Scientist: A lone tyrosine stands out on a largely helical, alanine-rich surface of our target, the Burkholderiaceae flagellar basal body rod protein FlgB.

The target reads: MSIDLVSAIVSKALDGLFVRQTVTADNIANANSDGFTPARISFEDALRAAASPRHGDEPTRVSERVAGVTPTLDLAAMNRSEGVQLDQEIATASETSARYAMLTGMLDRTLQLQTLAIKGV

The starting 77-residue minibinder reads: MEILKKIILAAIKKQKSEKFAKDVLKVLKKFLKNYEITKEVIKEEFGDDEELLEKFKEHQIPSFINIIQKLIEKANQ

Co-folded model of the target and the binder:
Amino acid sequence: MSIDLVSAIVSKALDGLFVRQTVTADNIANANSDGFTPARISFEDALRAAASPRHGDEPTRVSERVAGVTPTLDLAAMNRSEGVQLDQEIATASETSARYAMLTGMLDRTLQLQTLAIKGV
Amino acid sequence: MEILKKIILAAIKKQKSEKFAKDVLKVLKKFLKNYEITKEVIKEEFGDDEELLEKFKEHQIPSFINIIQKLIEKANQ
């Protein structure tokens, strides 16, 4: 997997996590709103599918497919919702922050290791 | 955590609403509890990685600010 493709995948994952954090904050703000349906977003399965090689793929096709992934509403999860569950929404916000920190931390370590290998000893 | 206290006090003073103050304090209590739980989960899965824990801690402030902004928007509806 090329460095450009990895960067594209991570960039879209961070975008998705940011949207989830924003949607989750909105759900938290509406925890006491009768009839409010908490929004749920999905992007991870679409991103995984877009990044999966197909027979005959050119490298630019995979990168273009990944670049086209956007977070979407998870209508099935929203239909199952019984309103805002505040403890669950706050746990989702914490998990989202942890995943964001893990992805950015992994990028920083990868860039540090590449810099050390280039600039050396 | 002193930064979160300052943000809460400024937001409460600006909104001048007992309901808003109650909602913010309820969210803060749960937010701090989940912060501690999640911090322990990170330590269990990735060890004492201080750089990762510091990045997680840094993301908590904008996460909380985003929630407060949404509470303000709802209060002004």

Colleague: None of these binders has been made or assayed, so all structures and outcomes are predictions. The start, our first incumbent, has no reliable pose.

Scientist: Round one pairs the binder replacements N34D, in helix 2, and D49N, in a loop. Is that a better binder?

Colleague: No, it's predicted to be poorer. Neither version docks convincingly, so contacts can't say why.

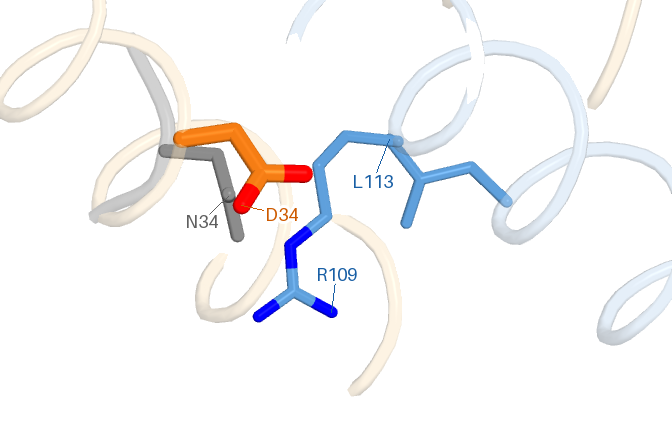
N34D is overlaid near target R109 and L113, with the old side chain gray, the new orange and target residues blue. Throughout, dashed lines are the polar contacts of just the one model drawn; some don't hold up in repeat predictions, and the text doesn't count them.

Scientist: Do F56L and N66L, in helix 3 and without known contacts, gain or lose affinity?

Colleague: A gain is predicted, and both carry forward. A pose emerges with L56 against target A98 and L66 against target Q21, T22 and A25. Leucine plausibly suits those small alanines, but neither replacement earns separate credit.

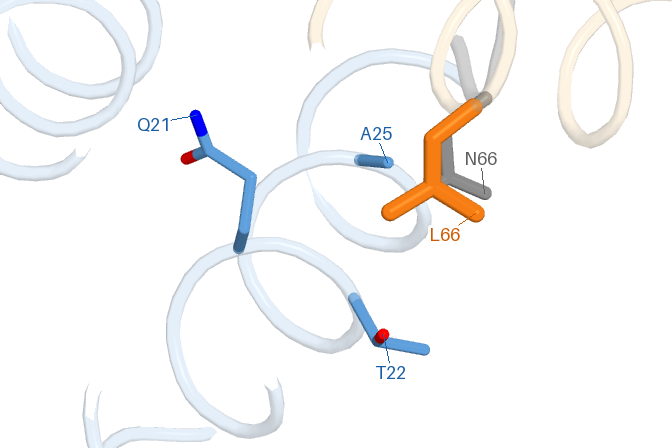
N66L is shown with target Q21, T22 and A25.

Scientist: Binder Q60, in helix 3, grazes target S97. Is Q60R an improvement?

Colleague: No, a large predicted step backward. The pose becomes uncertain, perhaps because a long, charged arginine fits badly there.

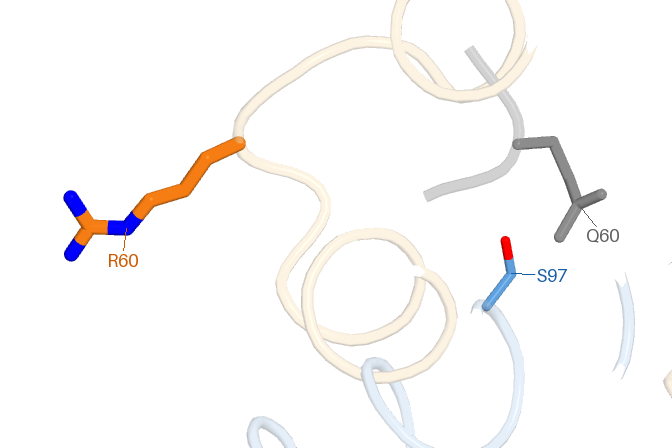
Q60R is overlaid beside target S97.

Scientist: Binder I8, in helix 1, and D23, in helix 2, lack steady target contacts. Is I8A with D23F positive, negative or null?

Colleague: Strongly negative, the predictions say, with no dependable pose. Alanine might weaken the binder's own packing, though the effects are entangled.

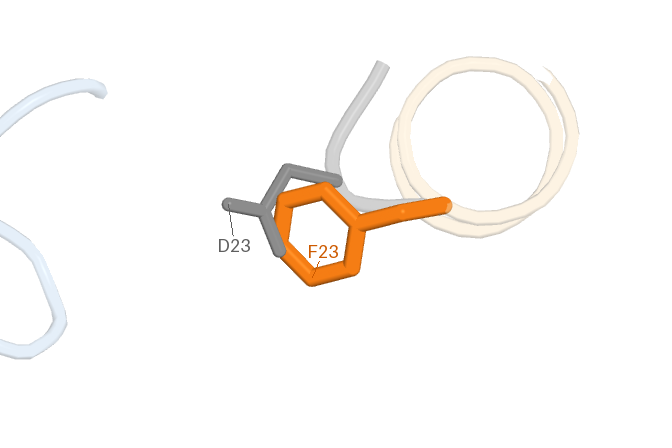
D23F is overlaid, with no target residue nearby.

Scientist: Binder A75, in helix 3, also lacks a steady partner. Is D23F with A75N tighter or looser?

Colleague: Much looser, as modelled, and without a clear placement. Asparagine favors helices less than alanine does, but either replacement could be responsible.

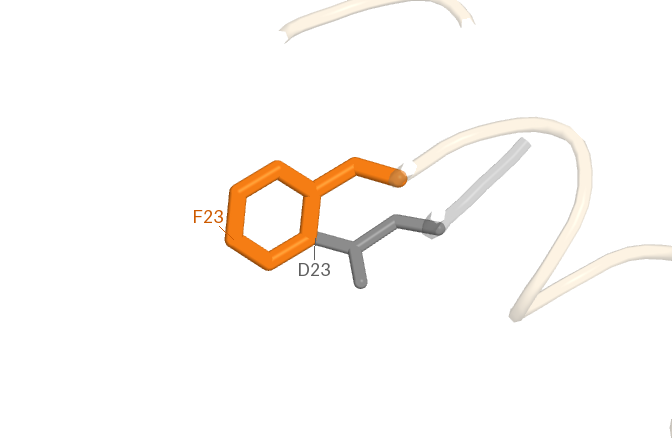
D23F is overlaid, with no target residue in range.

Scientist: Does D23F with V41K make a better binder? V41, in helix 2, has no lasting target contact either.

Colleague: No, a far poorer one is predicted, again with uncertain docking. The contacts offer no explanation.

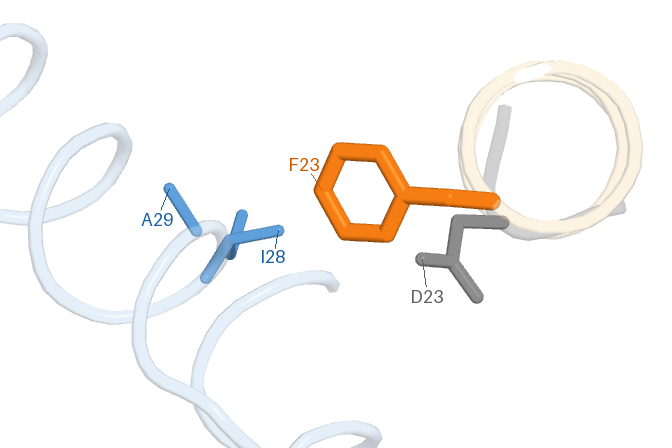
D23F is overlaid near target I28 and A29.

Scientist: And does V41K alone gain or lose affinity?

Colleague: It's expected to gain, and joins the incumbent. K41 makes no steady target contact, but binder N34 gains a backbone hydrogen bond to target S94, and binder T38 bonds to that serine too. The benefit looks indirect, and the comparison implicates D23F in the previous round.

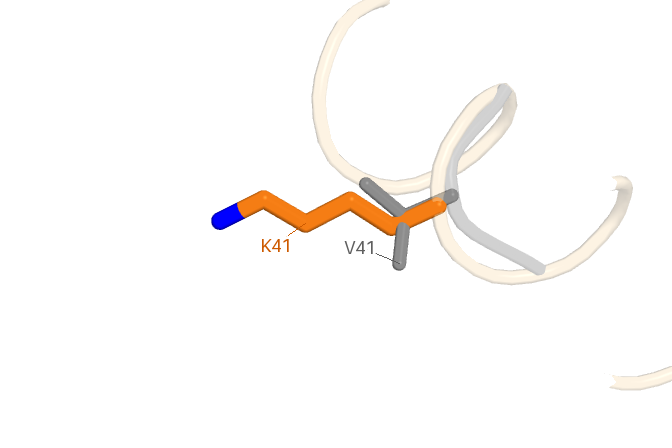
V41K is shown, with no target residue close by.

Scientist: Is I8A with L56F an improvement? Binder I8 still has no steady partner, while L56 rests on target A98.

Colleague: No, a big step backward in the predictions. No trustworthy pose remains, and this pair alone can't assign blame.

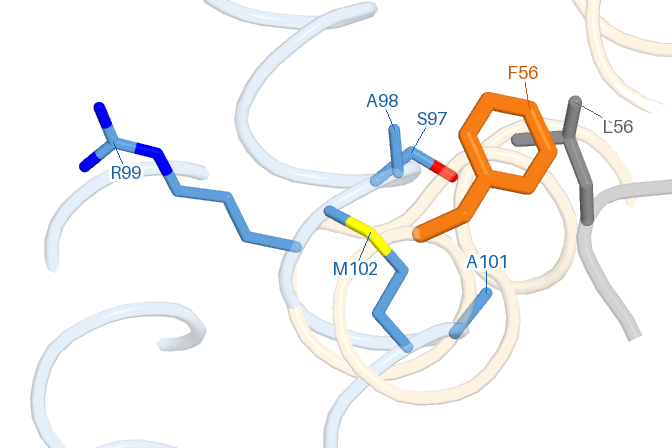
L56F is overlaid near target S97, A98, A101 and M102.

Scientist: How do you rate L56K, at that same contact with target A98?

Colleague: Very negative for predicted affinity. Docking turns unreliable, probably because burying a charge against alanine's methyl group is costly.

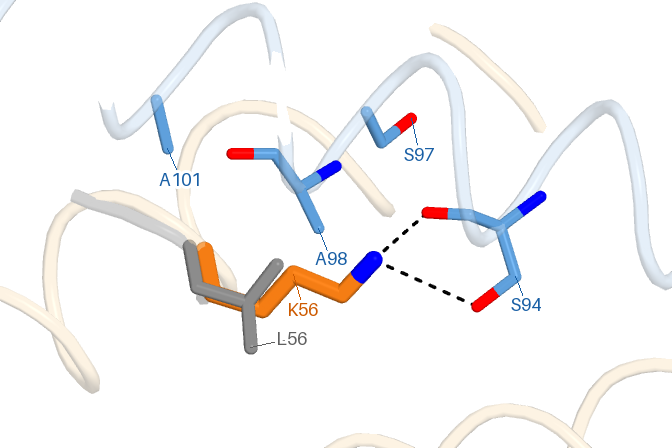
L56K is shown with target S94, S97, A98 and A101.

Scientist: In helix 3, binder K70 lies against target A25 and D26, while K74 touches target N30 and hydrogen-bonds to it and S33. Is K70Y with K74T tighter or looser?

Colleague: Far looser, as computed, with no settled pose. A rigid tyrosine may fit poorly where flexible, positive lysine lies beside an aspartate, but the replacements aren't separated.

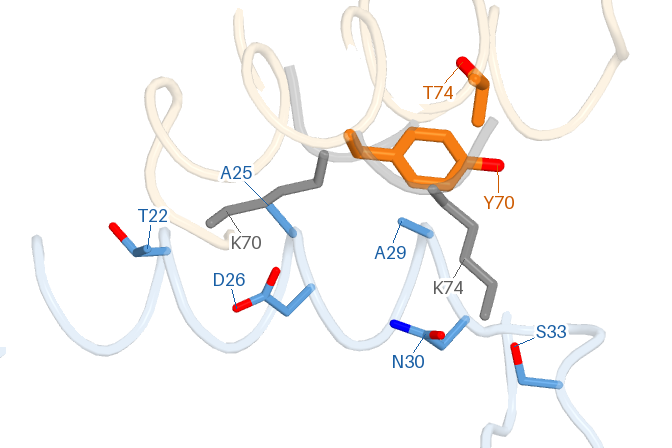
K70Y and K74T are overlaid near target A25, D26, N30 and S33.

Scientist: Binder N34 touches target I90 and A91, besides bonding to S94. Binder H59, in helix 3, meets the target's tyrosine, Y100, and A101, with a backbone hydrogen bond to S97. Is N34R with H59F a better binder?

Colleague: No, it's predicted to be much poorer, and its placement is unclear. Either larger side chain could crowd these closely packed helices.

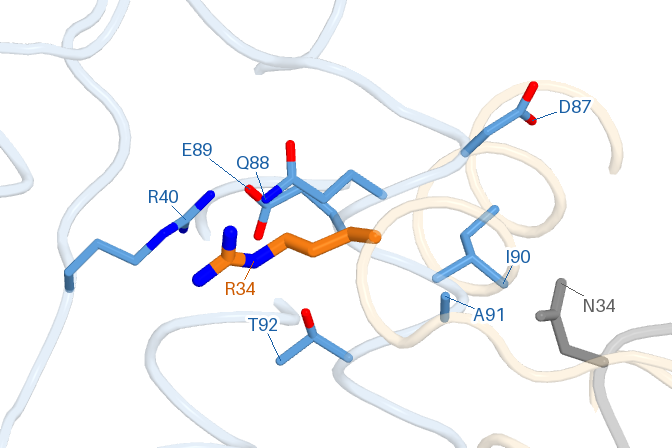
N34R is overlaid near target D87, I90 and A91.

Scientist: Binder F46, in helix 2, contacts target M102, and L71, in helix 3, contacts target A29. Is F46W with L71I an improvement?

Colleague: No, a major predicted setback, leaving no credible pose. Both stay hydrophobic, so shape may matter: tryptophan is bulkier, and isoleucine branches nearer the backbone.

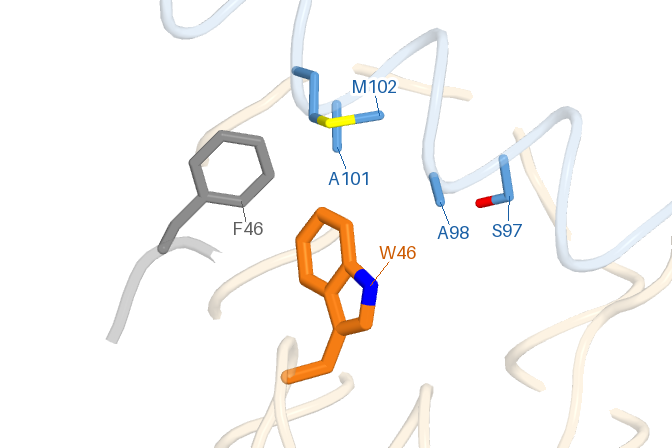
F46W is overlaid near target A98, A101 and M102.

Scientist: Binder D23 now brushes target N32, and L56 still meets target A98. Is D23F with L56F positive, negative or null?

Colleague: Strongly positive in the predictions, making this the incumbent. F23 nestles against target A31 and L86, and F56 covers target S97 and A98. Binder T38 and L52 add packing against target S94 and A101, respectively. The rings plausibly fill space over small or nonpolar side chains. Only position 56 differs from round six, so F23 appears to need F56 in this setting.

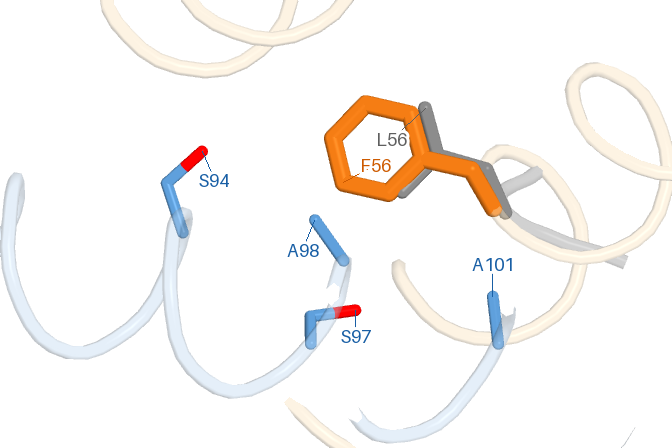
L56F is shown with target S94, S97, A98 and A101.

Scientist: Binder N34 retains its contacts with target I90, A91 and S94. Binder K55, in helix 3, lies along target A101 and G105 and forms a salt bridge with D108. Is N34G with K55L tighter or looser?

Colleague: Much looser, by prediction, with no defined pose. Glycine may destabilize helix 2, and leucine can't keep the salt bridge; either might suffice.

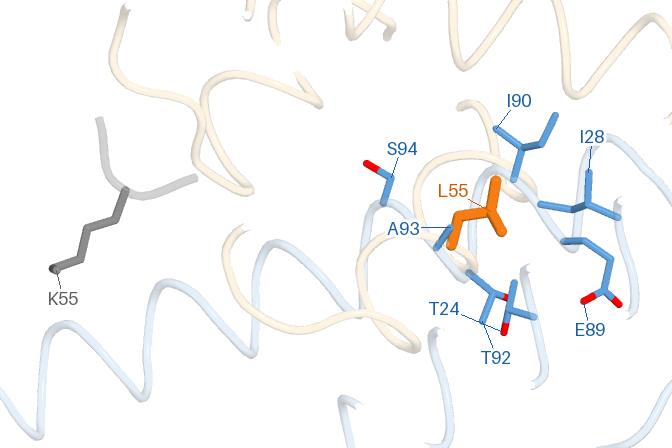
K55L is overlaid near target I28, I90, A93 and S94.

Scientist: Does I8A alone, with no steady target contact to lose, make a better binder?

Colleague: No, a far poorer one is predicted, without reliable docking. I8 probably supports the binder's fold, which could also explain round eight.

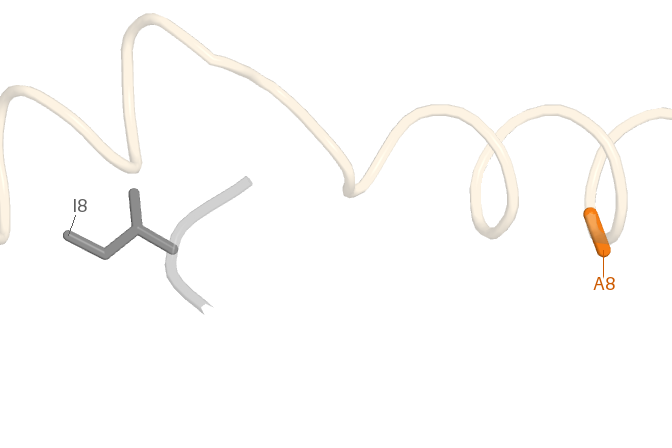
I8A is overlaid, with no target residue nearby.

Scientist: Binder F23 sits against target A31 and L86. Does F23P gain or lose affinity?

Colleague: It's expected to lose heavily, and the pose becomes doubtful. Proline removes the aromatic surface and, lacking a backbone amide hydrogen, probably disrupts helix 2.

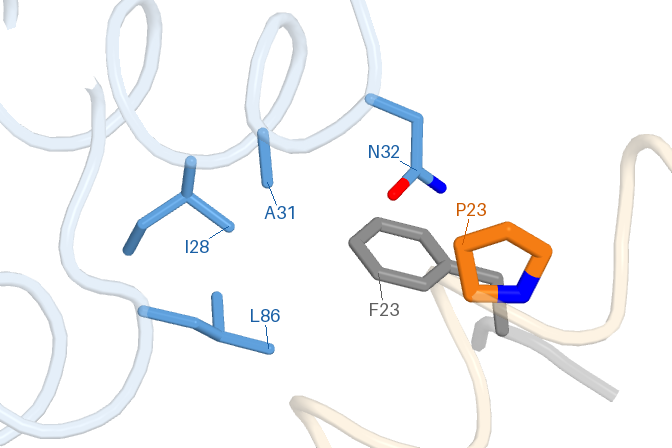
F23P is overlaid near target I28, A31, N32 and L86.

Scientist: Binder K74 now touches target A29 and N30, hydrogen-bonding to N30 and S33. Is K74V an improvement?

Colleague: No, it's predicted to be roughly equal, so the incumbent stays. V74 keeps only the A29 contact, and binder E73 comes near the like-charged target D26. Those hydrogen bonds seem dispensable, which casts suspicion on K70Y in round ten without proving it responsible.

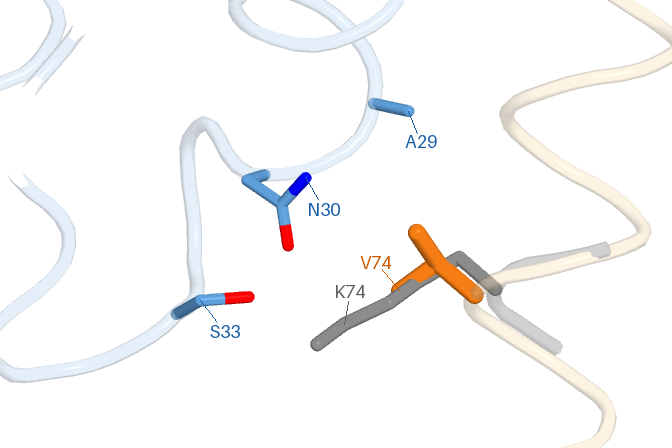
K74V is shown with target A29, N30 and S33.

Scientist: Which design comes out best overall?

Colleague: The one carrying D23F, V41K and N66L, with F56 restored. It has a confidently modelled interface and is predicted to bind far better than the start.

Its sequence is: MEILKKIILAAIKKQKSEKFAKFVLKVLKKFLKNYEITKEKIKEEFGDDEELLEKFKEHQIPSFILIIQKLIEKANQ

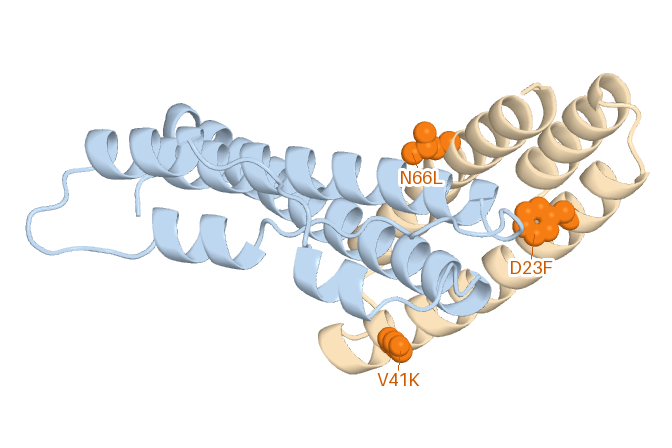
The whole complex shows the target in pale blue, the binder in pale orange and side chains differing from the start as orange spheres.

Scientist: So what does this target want from a binder?

Colleague: The predictions favor well-fitted hydrophobic side chains on helices 2 and 3: phenylalanines together at 23 and 56, over target A31, L86, S97 and A98, leucines at 66 and 71 over target A25 and A29, and F46 on target M102. Among polar residues, binder N34 and T38 hydrogen-bond to target S94, H59 meets target Y100, and K70 lies beside target D26. Binder K30, E51 and K55 form salt bridges with target D87, R109 and D108, respectively. Away from the interface, I8 and K41 are favored, while at its edge position 74 tolerates valine.

They disfavor lysine at 56, arginine at 60, proline at 23, alanine at 8, and F23 alongside L56. Bulkier residues at 34, 46, 59 and 70 also look risky, though that evidence comes only from paired replacements.